# Designing a minibinder against a DUF302 protein

The target is a DUF302 domain-containing protein from Nonomuraea.

Target sequence: MNDYLDTKTLLYTAPDGTYFDVIDALPDAPAGSVIVNVSGILFGLEPDDLAQVLAMLGPNAQHGQITIPISDPDGTLWLTATSDPHGLILNVSFPACGSNGQVTLPHDQADAVRAAVEEVTSGE

Starting minibinder: MRIFFREAKGKIYAQALFILKGERRMLRLIWDLEKKEPVKVRFEALPEELELEDVEELMEAVERVVEEVKKRL

All structures and outcomes here are computed predictions, and none has been tested by experiment.

## Round 1: Q15F

Binder Q15, on strand 2, rests against target L42 and hydrogen-bonds to its backbone. Does Q15F make the binder less sticky?

Yes, it is predicted to be less sticky. No reliable binding arrangement emerges, perhaps because the ring is too bulky here.

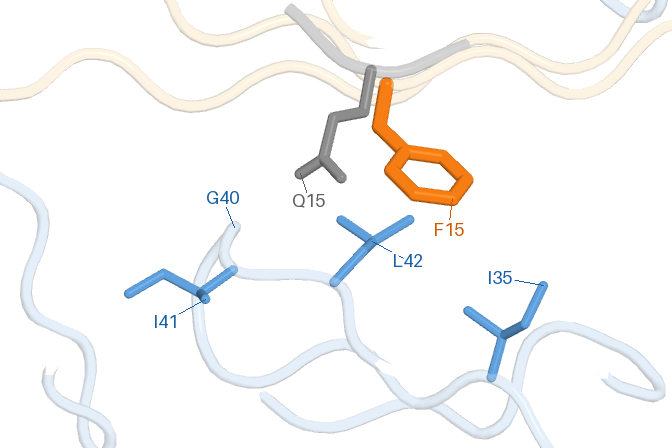
Q15F, with the old side chain gray, the new one orange and target I35, G40, I41 and L42 blue. The close-ups each come from a single predicted structure, whose polar contacts are dashed; the description keeps to bonds found in a majority of the models.

## Round 2: M26V

Binder M26, on strand 3, leans on target L26. If M26V were the only change, would binding remain the same?

No, predicted binding decreases. The binder's placement becomes uncertain, and the short, branched valine may fail to reach its partner.

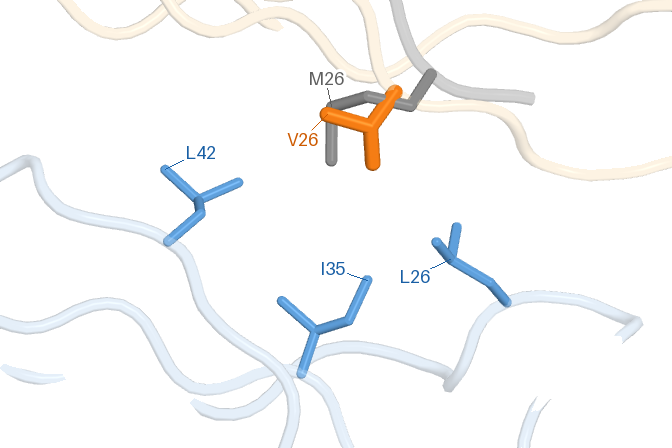
M26V beside target L26, I35 and L42.

## Round 3: Q15L+R24Y

Binder Q15 contacts target L42, while R24, on binder strand 3, forms a salt bridge with target D24 and a hydrogen bond to the backbone of target A25. Does Q15L+R24Y outperform the running best?

No, it is predicted to underperform, with no dependable docking. Lost polar bonds are a plausible cause, but either mutation could be responsible.

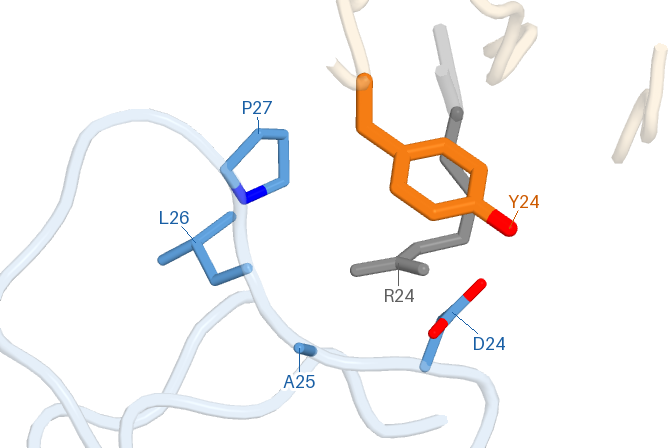
R24Y near target D24, A25, L26 and P27.

## Round 4: R6L

Binder R6, on strand 1, touches target I41 and S99, hydrogen-bonding to the latter. Is the R6L variant less sticky?

No, it is modelled as about equally sticky, and the starting design stays. Leucine keeps both neighbors without the hydrogen bond, suggesting that this bond adds little.

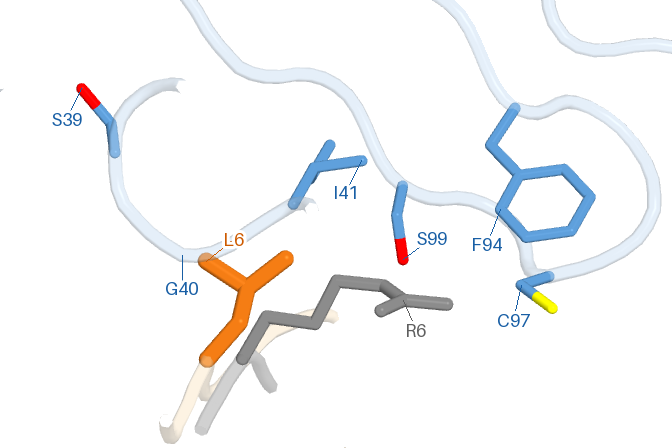
R6L among target residues including G40, I41 and S99.

## Round 5: Q15N

Binder Q15 reaches the backbone of target L42 with its amide. With Q15N as the only difference, would binding stay the same?

No, predicted binding increases, making this the running best. N15 still touches target L42, whose backbone now bonds to binder R28 instead, and binder R42 replaces R28 in a salt bridge with target D72. The shorter amide may let its neighbors settle more favorably.

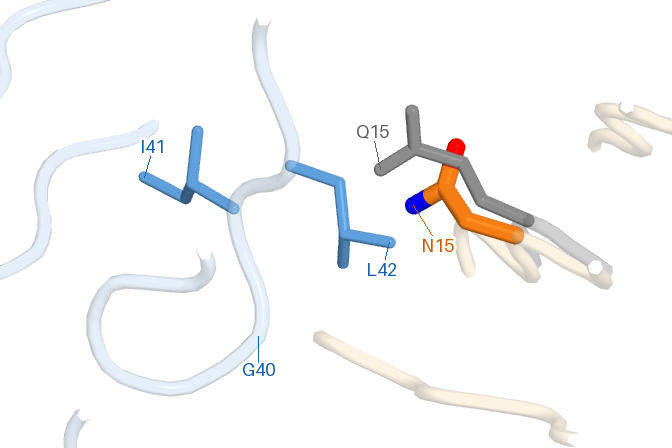
Q15N beside target G40, I41 and L42.

## Round 6: F4W

Binder F4, on strand 1, nestles among target I23, N37 and L42. Does F4W outperform the running best?

No, it is predicted to underperform badly. The complex has no trustworthy arrangement, which suggests that this largely hydrophobic patch cannot fit the larger ring.

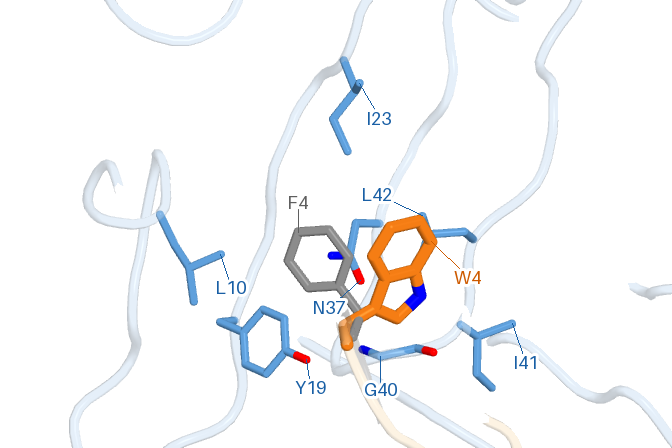
F4W laid onto the earlier design's pose, near target Y19, I23, N37 and L42.

## Round 7: R6S

In the running best, binder R6 lies against target I41. Does the binder lose stickiness with R6S?

No, predicted stickiness is about equal, and the mutation is not kept. Serine only grazes target G40, I41 and S99, while binder L17 gains target L42 and binder R28 pairs with target D72 and D74. These gains may offset the lighter packing.

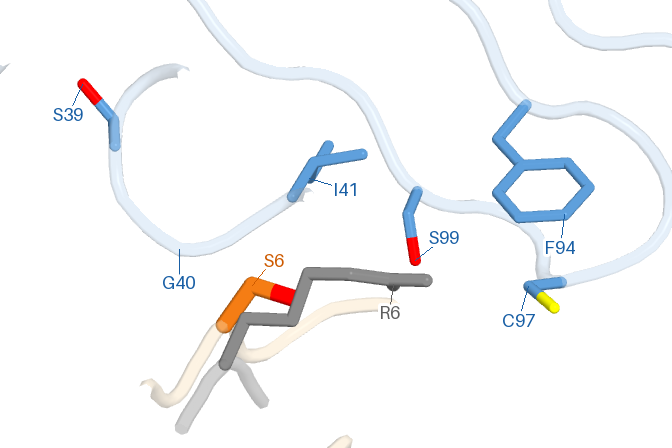
R6S with target residues including G40, I41 and S99.

## Round 8: E23V

Binder E23, on strand 3, sits against target P27. Would binding be unchanged by E23V alone?

No, computed binding falls sharply, and the binder finds no clear position. The modest contact with proline does not explain so large a loss.

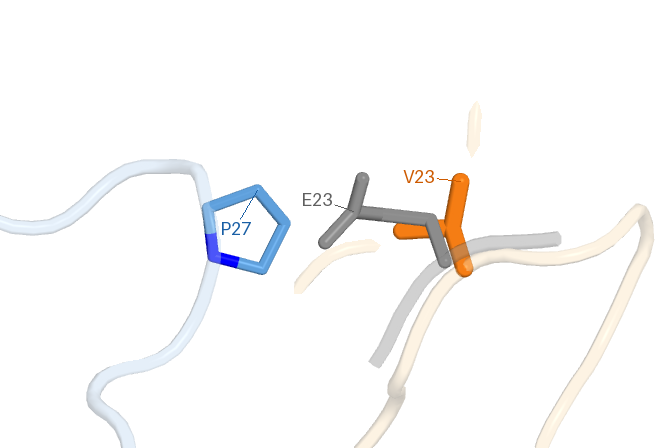
E23V next to target P27.

## Round 9: F4K

The ring of binder F4 covers target I23, N37 and L42. Does F4K bind better than the running best?

No, it is expected to bind far worse. No convincing complex forms, probably because a charged chain suits this greasy patch poorly. Together with F4W, this suggests that both size and chemistry matter.

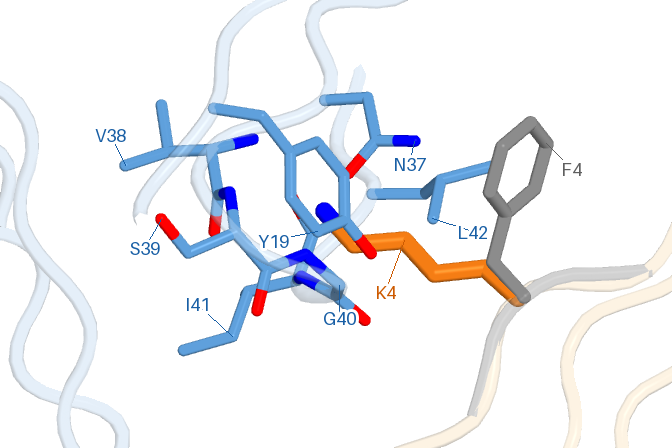
F4K laid onto the earlier design's pose, near target Y19, N37 and L42.

## Round 10: R6M+R25P

Binder R6 touches target I41, and binder R25, on strand 3, just brushes target L26. Does R6M+R25P make the binder less sticky?

Yes, much less sticky in the prediction, with its placement unresolved. Proline lacks a backbone NH and may disrupt the strand, although neither mutation is tested alone.

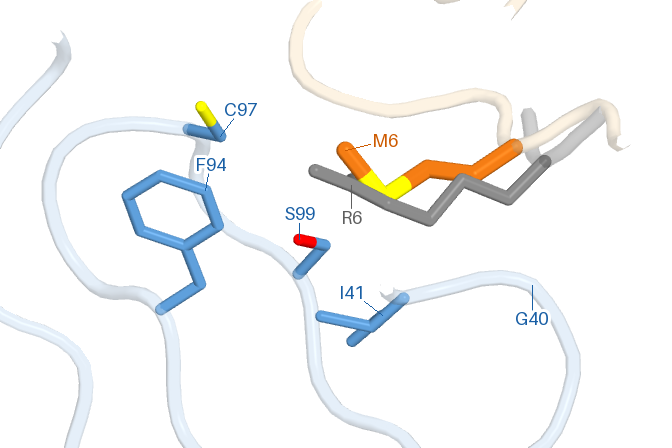
R6M near target G40, I41, F94, C97 and S99.

## Round 11: Y13M

Binder Y13, on strand 2, presses on target C97 and hydrogen-bonds to its backbone. If only Y13M differed, would binding remain the same?

No, predicted binding increases greatly, and Y13M joins Q15N in the running best. M13 touches both I41 and C97 of the target, and binder M1 regains a backbone hydrogen bond with target D6. A flexible hydrophobic chain may fit here well enough to outweigh the loss of tyrosine's bond.

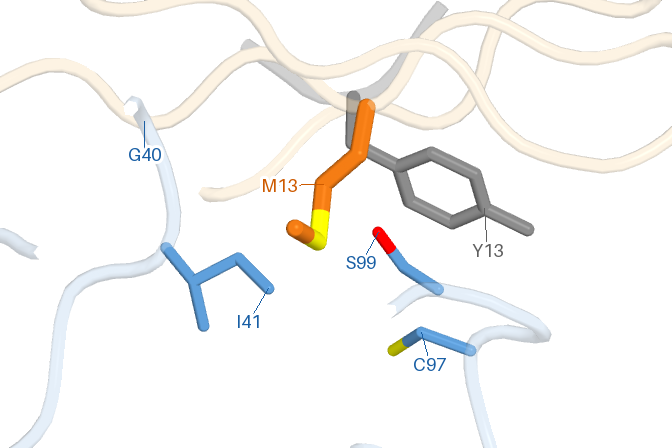
Y13M beside target G40, I41, C97 and S99.

## Round 12: K70E

K70, on the binder's helix, makes no lasting contact with the target. Does K70E outperform the running best?

No, they are predicted to perform alike, so K70 stays. Glutamate finds no steady partner either, which probably explains why reversing the charge matters little.

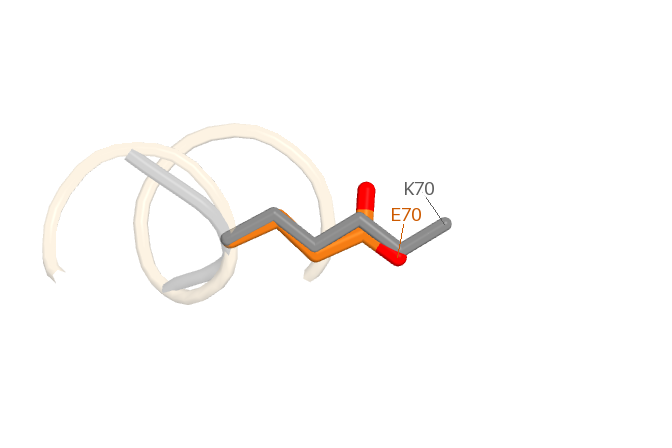
K70E, with no target residue close enough to be drawn.

## Round 13: A45G

A45, in a binder loop, tucks against target L26 and P27. Is the binder less sticky with A45G?

Yes, modelled stickiness drops. Glycine only skims target L26, P27 and D28, and binder M1 loses its backbone bonds to target Y4 and D6. Removing the methyl group probably costs packing and loosens the loop.

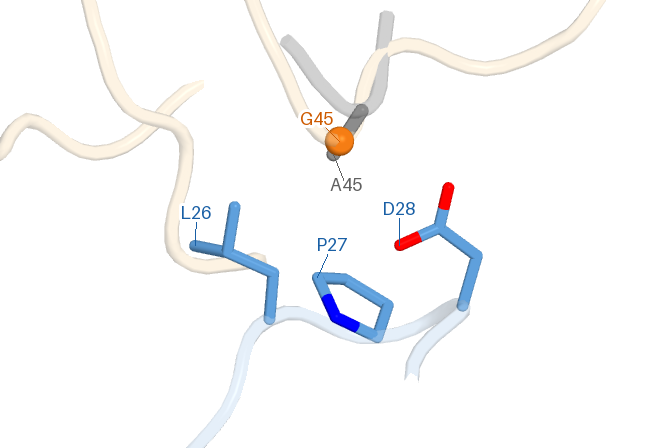
A45G near target L26, P27 and D28.

## Round 14: N15D

Binder N15 now hydrogen-bonds to the backbone of target G40 as well as touching target L42. Would binding hold steady with N15D alone?

No, it is predicted to decrease steeply. D15 keeps the leucine contact but loses the bond. Aspartate matches asparagine in size, so the likely problems are its negative charge and its inability to donate a hydrogen bond.

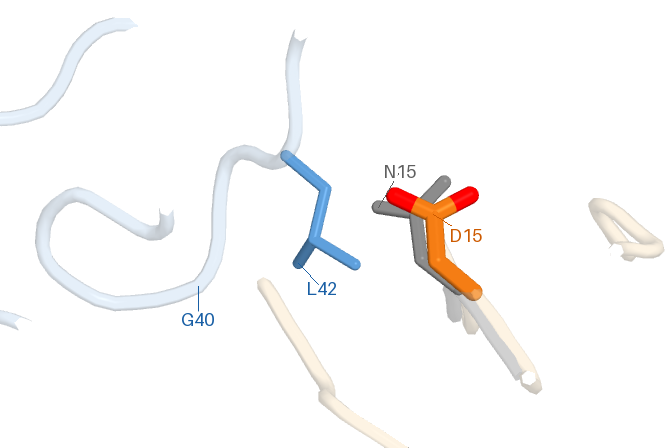
N15D beside target G40 and L42.

## Round 15: R28H

Binder R28, on strand 3, forms salt bridges with target D72 and D74 and lies against target F94. Does R28H beat the running best?

No, its predicted binding is far weaker. H28 holds no stable target contact, presumably because histidine is too short and usually uncharged.

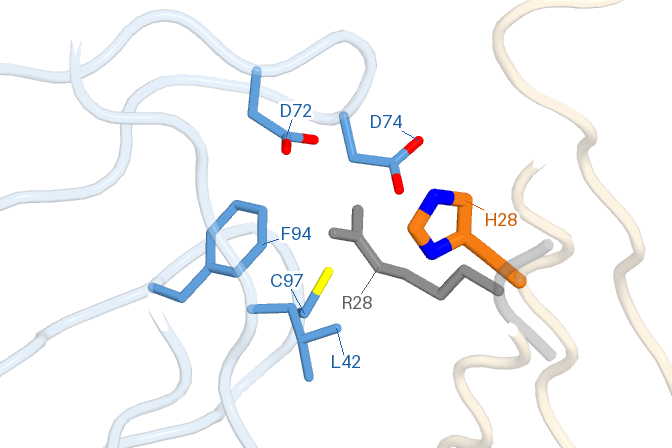
R28H with target residues including D72, D74 and F94.

## Round 16: R6N+M26L

Binder R6 now touches target S39, G40 and I41 and hydrogen-bonds to the target backbone at S39 and N100. Binder M26 meets target L26. Does R6N+M26L make the binder less sticky?

No, it is predicted to be stickier, and both mutations enter the running best. N6 keeps both hydrogen bonds, and the new leucine still meets target L26. Binder R28 regains its bond to the backbone of target L42, and binder I30 reaches target C97. More compact side chains may give a closer fit, but neither mutation can be credited alone.

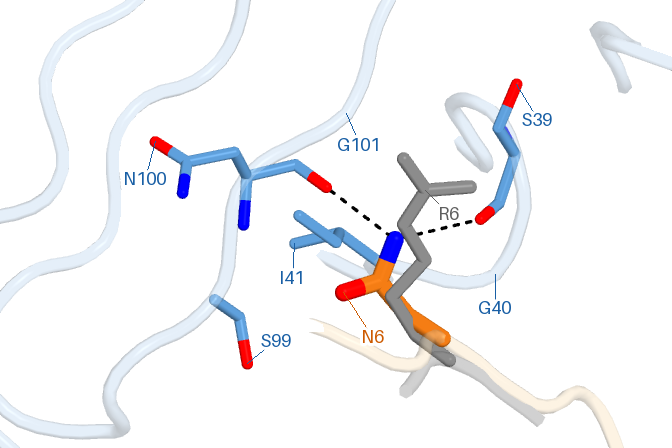
R6N among target residues including S39, G40, I41 and N100.

## Round 17: N6F

Binder N6 bonds to the backbone of target S39 and N100 and rests on target G40 and I41. If N6F were the only difference, would binding remain the same?

No, computed binding decreases. The ring touches target G40, I41, S99, N100 and G101 but makes neither hydrogen bond. Leucine was tolerated in an earlier design, so the cost may come from ring bulk or from losing bonds that formed since.

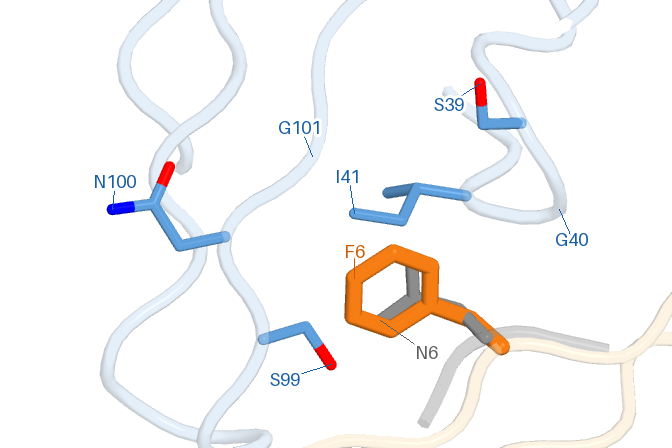
N6F near target S39, G40, I41, S99, N100 and G101.

## Round 18: I19M+R28A

Binder I19, on strand 2, lightly brushes target M1 and N2. Binder R28 engages target D72, D74, F94 and the L42 backbone. Does I19M+R28A outperform the running best?

No, it is predicted to underperform by a wide margin. M19 touches target D3, but A28 has no steady partner. Losing arginine is the likelier cause, given R28H, although I19M may contribute.

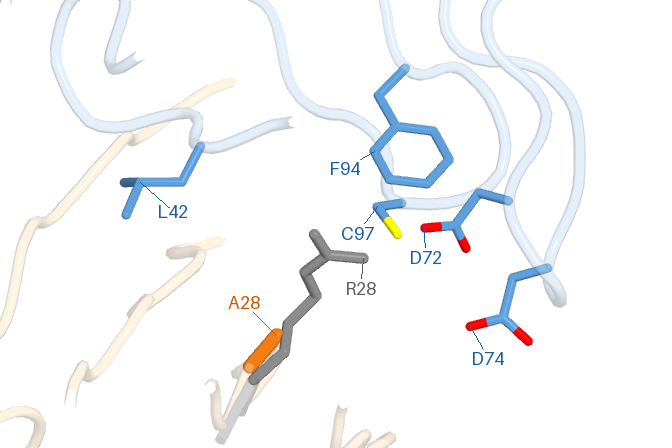
R28A with target L42, D72, D74, F94 and C97.

## What this target wants from a binder

The best design overall comes from round 16 and carries R6N+Y13M+Q15N+M26L. It is predicted to bind far better than the start, with a confidently modelled interface.

Final sequence: MRIFFNEAKGKIMANALFILKGERRLLRLIWDLEKKEPVKVRFEALPEELELEDVEELMEAVERVVEEVKKRL

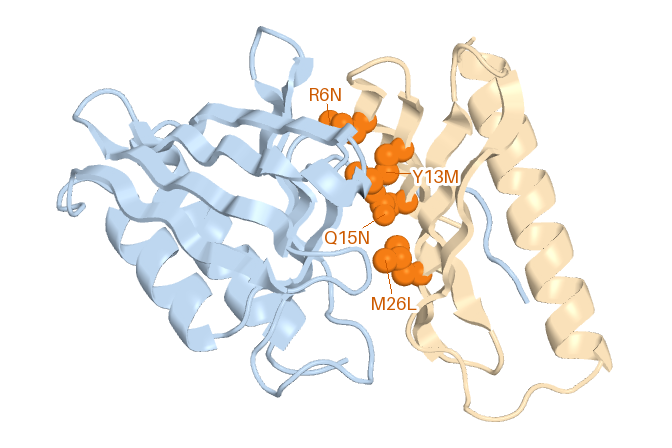
The final complex, with the target pale blue, the binder pale orange and side chains that differ from the start as orange spheres.

The predictions favor well-fitted hydrophobic side chains on the binder's sheet: phenylalanine at position 4 against target I23 and L42, methionine at 13 against target I41 and C97, and leucine or methionine at 26 against target L26. In the loop, alanine at 45 supplies packing against target L26 and P27.

They also favor a short, neutral amide at binder position 15 for the backbone of target G40, and arginine at 28 for target D72 and D74. Binder position 6 is more forgiving, with asparagine bonding to the target backbone in the best design. Binder E23 is worth keeping, though the reason is unclear.

On the binder, the predictions disfavor tryptophan or lysine at 4, phenylalanine at 6 or 15, aspartate at 15, valine at 23 or 26, glycine at 45 and shorter, uncharged residues at 28. Tyrosine at 24 and proline at 25 are also suspect, though each appears only alongside another mutation.